Engineer: The target is a bacterial YdhG-like domain-containing protein.

Target sequence: MMSDNKVERLLEELQIMNPAGYELVQAARQVVYSVVPNASERVMYGGFMFSGGEQFCGVFAYKEHVSVEFGRGCDLQDPHGVLEGSGKLRRHIKLFTPTDIKAKFLELYVDAAHRQCDIFS

Starting binder: MPLSFEDKKRKFEIRMLIGEVLRDYDPNDKAYKIAEKILENFDYVKNMTDKEVKEYIKKSLNQ

Folding the sequences together gives this model.
């Protein structure tokens, strides 16, 4: 399953209701697809959930930022100290502006999260 | 009765507030079911301030 009609609907809604969040979501989604061109994407819990076999990250627009969440973020190396979250398993990277994507090394963490899921394939 | 644009916008904002609070709770199926119930009961929360909504969500998660 490559994508979900609900993905297009949520993007359209974001563009109207939260334009800054929309821009960040689109930039983050572009990073995910650059790492995993064949990623499956679906709307879950008000966000964009990505899988390449197993789910490896989610992109969520909030009122003041976008979070890229990693379901087993606790298992990721964090060489740049950008992972946040106090949960047992989940960690996230907060994006406040488009420059945060490079400044917080989003591609590195998305790639690491995806590789983590591929261990079992 | 379809929602007005103002109500649609507020419902979308409340969905974002729910997501923001859930991030702190390492959400599971129970947390997401509570989130769904809050959105289904939009009339109850629609006129709350952002602060009141966040507190309501937190209370609901702790029950």
């Amino acid at each position: 399953m490559m994508s979900d009609n609900k993905v297009e609907r949520l993007l359209e809604e974001l563009q109207i209701m939260n334009p800054a969040g929309y821009e960040l979501v689109q930039a983050a989604r572009q990073v995910v697809y650059s790492v995993v061109p064949n990623a499956s994407e679906r709307v879950m819990y008000g966000g964009f959930m990505f899988s390449g076999g197993e789910q490896f990250c989610g992109v969520f627009a909030y009122k003041e930022h976008v979070s890229v969440e990693f379901g087993r973020g606790c298992d990721l190396q964090d060489p740049h100290g950008v992972l946040e979250g106090s949960g047992k398993l989940r960690r996230h990277i907060k994006l406040f502006t488009p420059t945060d994507i490079k400044a917080k090394f989003l591609e590195l963490y998305v790639d690491a999260a995806h590789r983590q899921c591929d261990i079992f394939s | 009765m379809p929602l007005s644009f103002e109500d649609k916008k507020r419902k979308f904002e409340i969905r974002m507030l729910i997501g923001e609070v859930l991030r702190d709770y390492d959400p599971n199926d129970k947390a997401y079911k509570i989130a769904e119930k809050i959105l289904e009961n939009f009339d109850y929360v629609k006129n709350m301030t952002d602060k009141e909504v966040k507190e309501y969500i937190k209370k609901s998660l702790n029950q």

Analyst: Every structure and binding outcome here is a computed prediction, not a measurement.

Engineer: What does R23K+D29L+D50M do to the binder in the first round?

Analyst: It is expected to hurt binding. Originally R23 rests against target H92, D50 forms a salt bridge with target K63, and D29 has no stable partner. The variant cannot be placed reliably, so the cause is unclear.

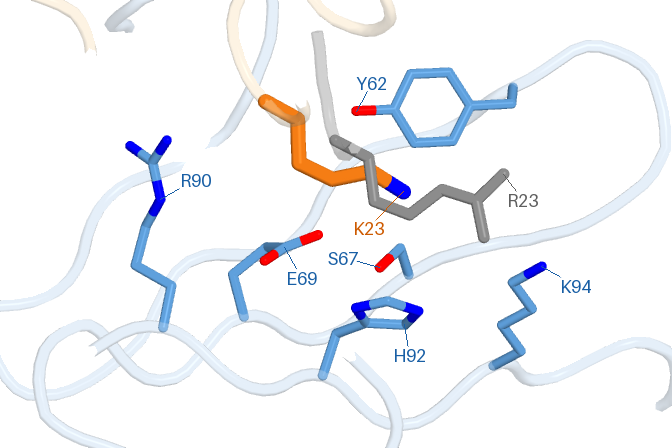
R23K is shown near target E69 and H92, with the old side chain gray, the new one orange and target residues blue. Each close-up shows one of several predicted models, with close polar atoms joined by dashes; a bond that most other predictions lack is treated as absent in the text.

Engineer: And R15A+E20S+Y32F?

Analyst: This is predicted to impair binding. Beforehand, R15 pairs with target E13, while E20 and Y32 touch target Y62 and Y45. Alanine cannot keep that salt bridge, but no dependable pose shows which change matters.

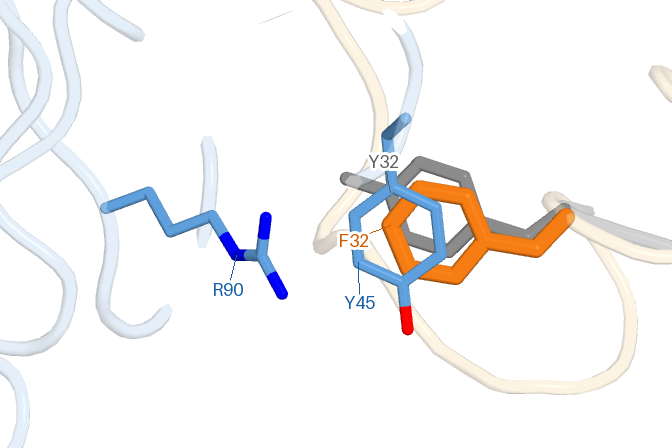
Y32F is overlaid on the earlier pose beside target Y45 and R90.

Engineer: What about K9F+D26Q?

Analyst: The pair is expected to hurt, and its placement is uncertain. K9 lies against target M17, and loop residue D26 bonds to target R90 and the K88 backbone. Losing the aspartate's charge may contribute.

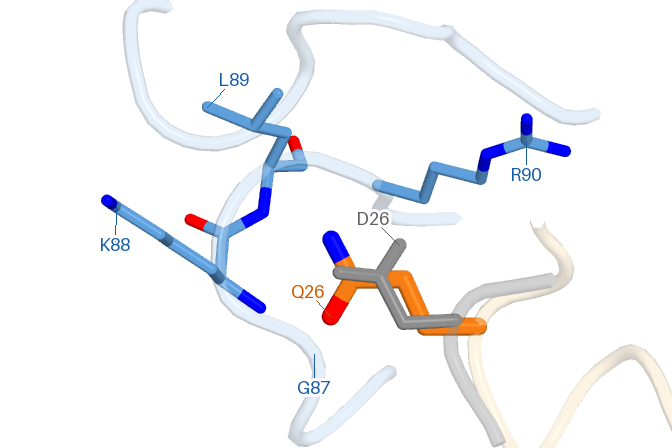
D26Q is overlaid on the earlier pose near target K88 and R90.

Engineer: F12I alone?

Analyst: Binding is predicted to suffer. In the first helix, F12 sits against target E13, L14 and M17. The shorter, beta-branched isoleucine may fit that helical surface poorly, though no clear pose confirms it.

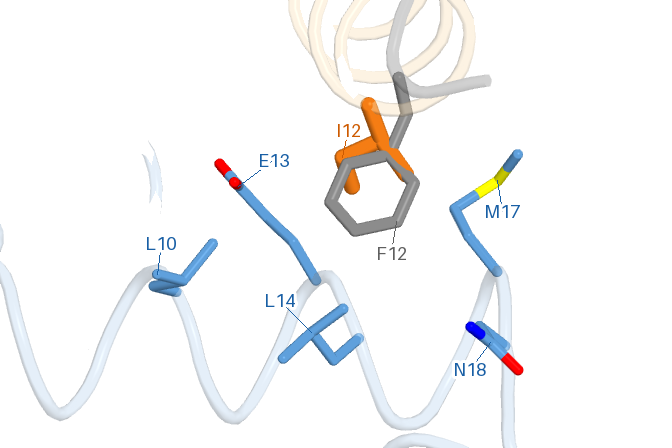
F12I faces target E13, L14 and M17.

Engineer: How does N28D fare?

Analyst: It is expected to help, and this design becomes the template for further mutations. Neither loop residue steadily touches the target, so contacts don't explain the gain.

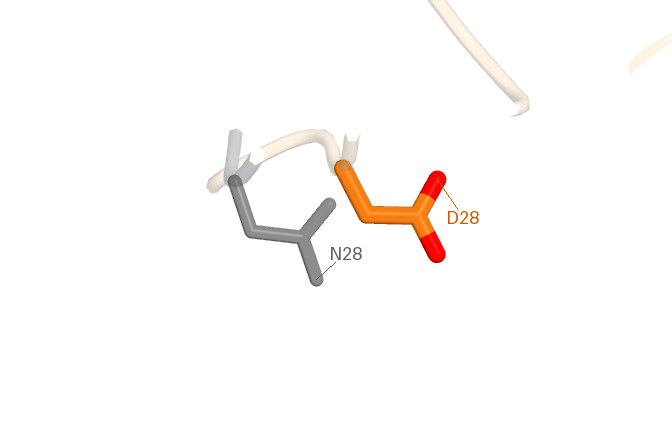
N28D appears with no target residue close enough to draw.

Engineer: Next, R10N+F12L?

Analyst: Together they are predicted to impair binding severely. Asparagine removes a positive charge near target K63, and leucine replaces the ring against target L14 and M17. With no trustworthy pose, their effects cannot be separated.

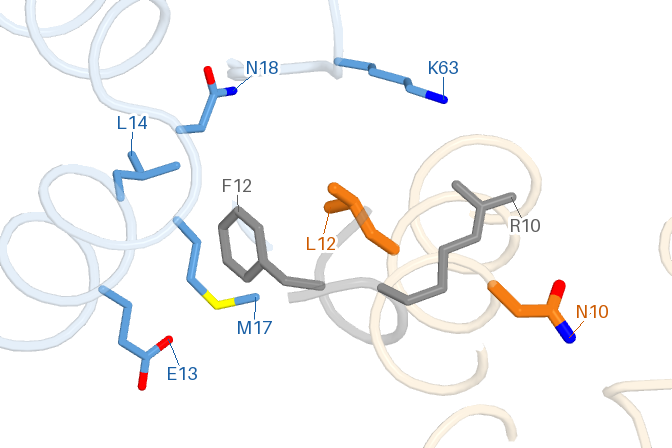
F12L and R10N appear with target L14, M17 and K63.

Engineer: What comes of R23Q+P27W?

Analyst: It is predicted to improve binding greatly, and both join the template. R23 pairs with target E69 but sits near the like charge of R90. Neutral Q23 instead hydrogen-bonds to target S67 and E69. Where P27 only grazes target R90, W27 nestles among target Y45, M49, F60, E69, G71 and R90. Filling that pocket and easing repulsion plausibly outweigh the loss of D26's salt bridge.

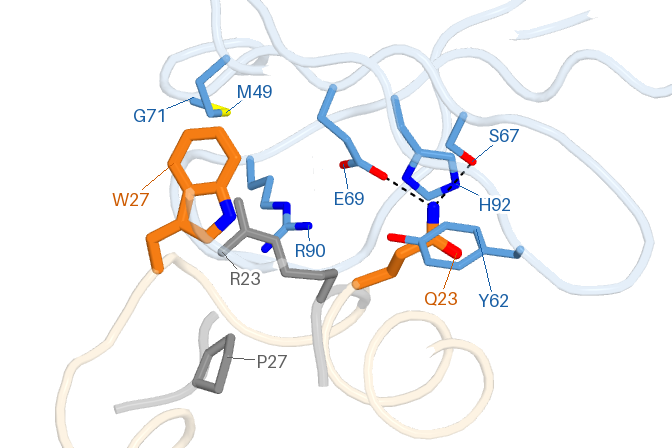
R23Q and P27W sit among target M49, S67, E69 and R90.

Engineer: And Q23R+D50E?

Analyst: That is expected to hurt badly. Arginine regains the salt bridge to target E69 but approaches the target's positive K94, while E50, in the third helix, loses the pairing with target K63. Either could be responsible.

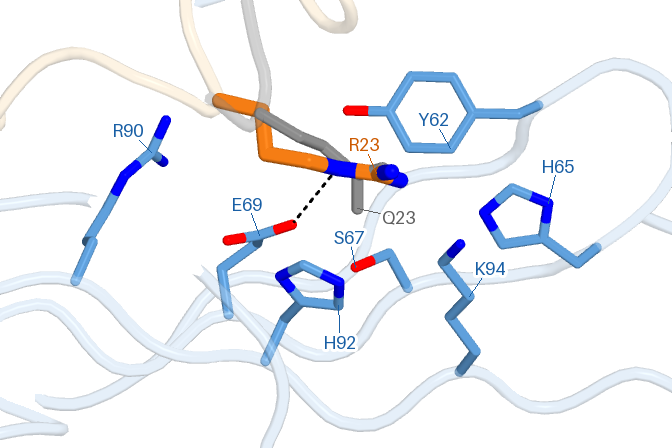
Q23R lies near target H65, E69 and K94.

Engineer: What does D26W do?

Analyst: It is predicted to impair binding sharply. D26 leans on target L89, whereas the variant has no reliable placement. This loop position may lack room for so large a ring.

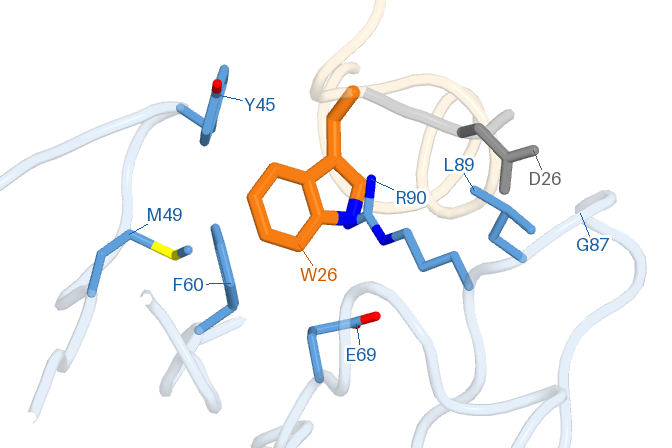
D26W is overlaid on the earlier pose near target L89 and R90.

Engineer: How about R15N+E20W+Q23W?

Analyst: The set is expected to hurt considerably. N15 loses the salt bridge to target E13. W20 reaches target Y62 and E69, and the binder shifts. W23 trades glutamine's hydrogen bonds for contact with target M49, F60, E69 and R90, perhaps competing for W27's pocket.

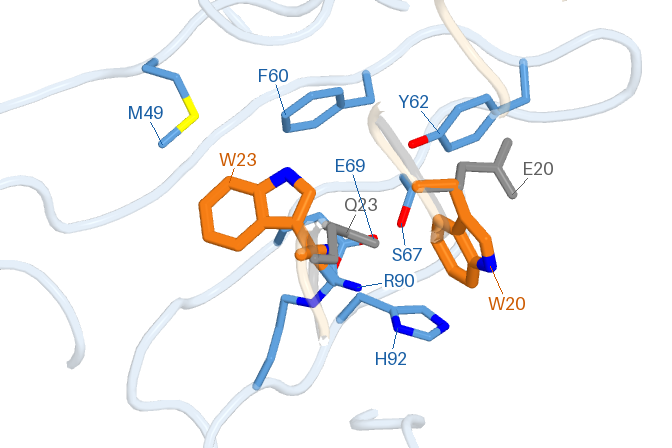
Q23W and E20W appear near target F60, Y62 and E69, with the old binder overlaid on the new pose.

Engineer: And K8R+G19A+D26P?

Analyst: Binding is predicted to improve, so the template takes all three. The pose shifts, and R8 takes over from R15 in pairing with target E13, where K8 only brushed target M17. A19 keeps the backbone bond to target Y62 and adds a methyl against target G46, F60 and Y62. Alanine also suits a helix better than glycine. P26 gives up target L89 and just skims R90. No mutation can be credited individually.

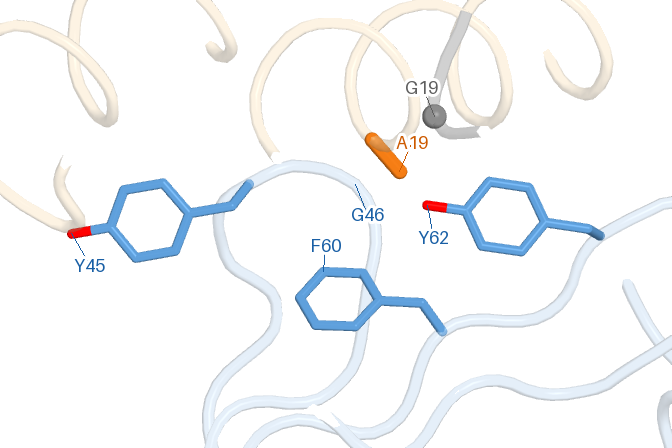
G19A faces target G46, F60 and Y62.

Engineer: What about Y32A?

Analyst: Predicted binding is essentially unchanged, and the template keeps tyrosine. In the second helix, alanine loses target M44 and a hydrogen bond to target R42 but still touches target Y45, suggesting the lost contacts are dispensable.

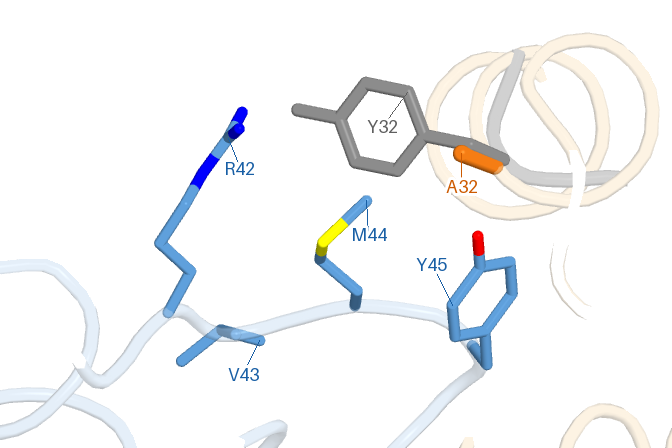
Y32A sits beside target R42, M44 and Y45.

Engineer: Then E20A+A35G?

Analyst: These are expected to hurt a great deal. Position 20 hardly touches target Y62 either way, and position 35 has no steady partner. Elsewhere, W27 loses target F60 and its backbone bond to target Y45. Glycine may loosen the second helix, though the pair doesn't isolate that.

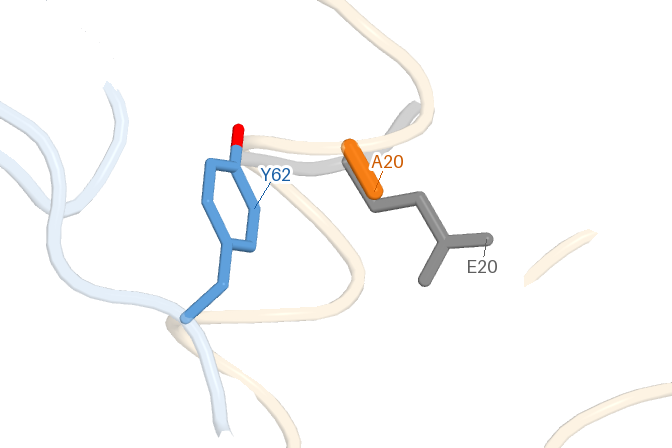
E20A is shown by target Y62.

Engineer: What happens with R15Y+A31M+Y32A?

Analyst: It is predicted to impair binding heavily. Y15 keeps target L10 and G46 and adds V43, while M31 and A32 stay on target Y45. However, Q23's hydrogen bond to target E69 disappears, as does E36's salt bridge to target K6. Since Y32A alone is neutral, suspicion falls on the other mutations or the combination.

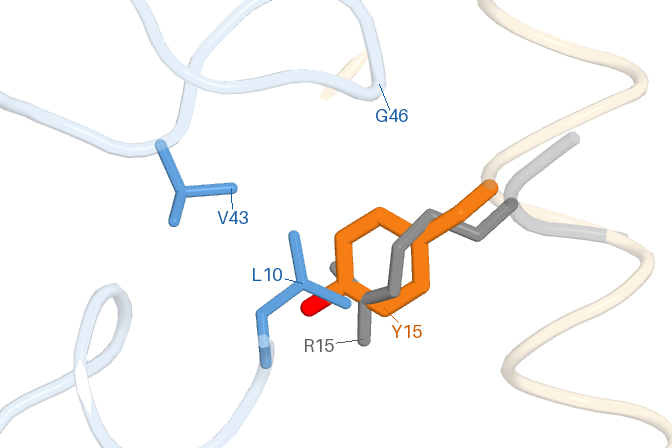
R15Y lies by target L10, V43 and G46.

Engineer: And F12L+K58R?

Analyst: This round is expected to help, and both enter the template. L12 keeps target L14 and M17 while releasing L10 and E13, and position 58 has no stable contact before or after. Binder R8 gains target M17, and I18 gains target Y45. Leucine also appears in the unfavorable R10N pair, so its effect may depend on the accompanying mutation or the shifted pose.

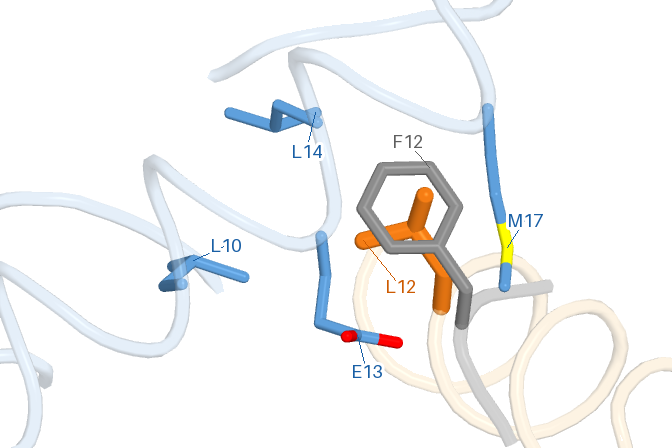
F12L faces target L10, E13, L14 and M17.

Engineer: How does E20Q+W27T+A31F fare?

Analyst: It is predicted to impair binding markedly. Threonine only skirts the pocket that tryptophan fills, F31 loses alanine's contact with target Y45, and Q20 loses a backbone bond to target Y62. The emptied pocket seems the likeliest cause, but all three change together.

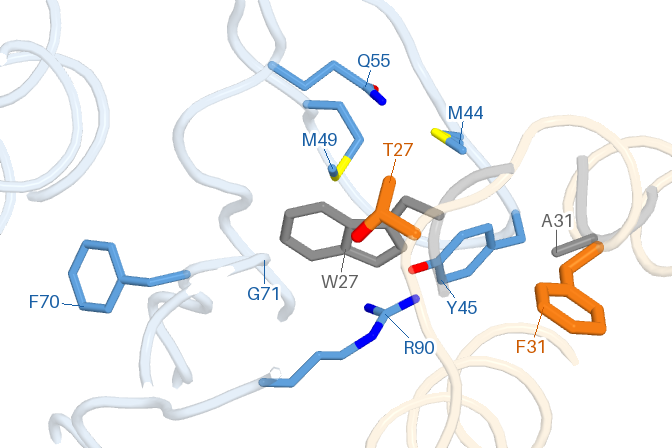
W27T and A31F appear with target Y45, M49 and R90.

Engineer: What about D28E+Y32F?

Analyst: That is expected to hurt. In this template, D28 makes a backbone hydrogen bond with target Y45, which E28 lacks. F32 stays against target M44 and Y45 but has no hydroxyl for target R42, and W27 loses target F60. Because Y32A sheds the same hydrogen bond harmlessly, a disturbed loop is the more plausible explanation.

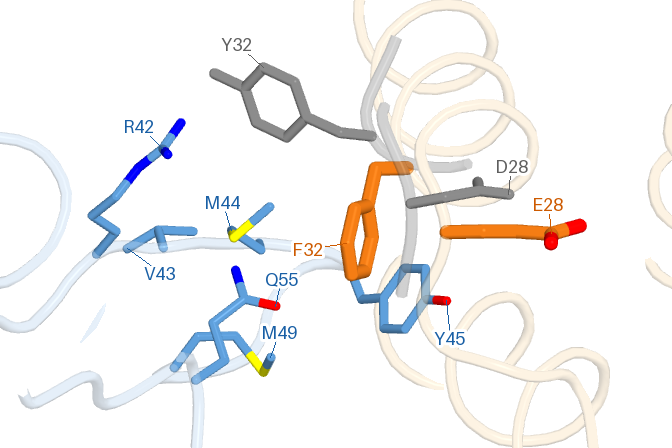
Y32F and D28E sit near target R42, M44 and Y45.

Engineer: Which design is best overall?

Analyst: The template carrying K8R+F12L+G19A+R23Q+D26P+P27W+N28D+K58R, which is predicted to bind far better than the start.

Its sequence: MPLSFEDRKRKLEIRMLIAEVLQDYPWDDKAYKIAEKILENFDYVKNMTDKEVKEYIRKSLNQ

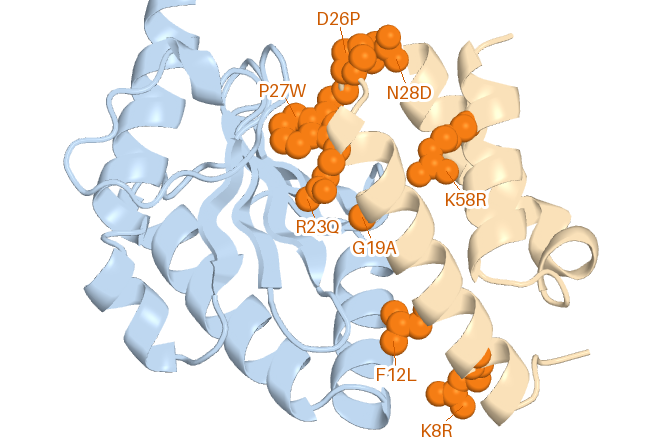
The whole complex shows the target in pale blue and the binder in pale orange, with side chains changed from the start as orange spheres.

Engineer: So what does this target want from a binder?

Analyst: The predictions favor a large aromatic at binder position 27, filling the pocket lined by target Y45, M49, F60 and R90, alongside a neutral hydrogen-bonding glutamine at 23 facing target E69. Along the first helix, they favor a positive charge near target E13, leucine at 12 against target L14 and M17, arginine at 15 by target L10 and G46, and a small alanine at 19 against target F60 and Y62. Binder I18, L22, D28 and A31 surround target Y45, while position 32 tolerates alanine.

They disfavor tryptophan at 26 and, in the starting design, isoleucine at 12. With less certainty, since these come in combinations, they also disfavor a small residue at 27, arginine or tryptophan at 23, bulk at 31, glutamate at 28 and glycine at 35.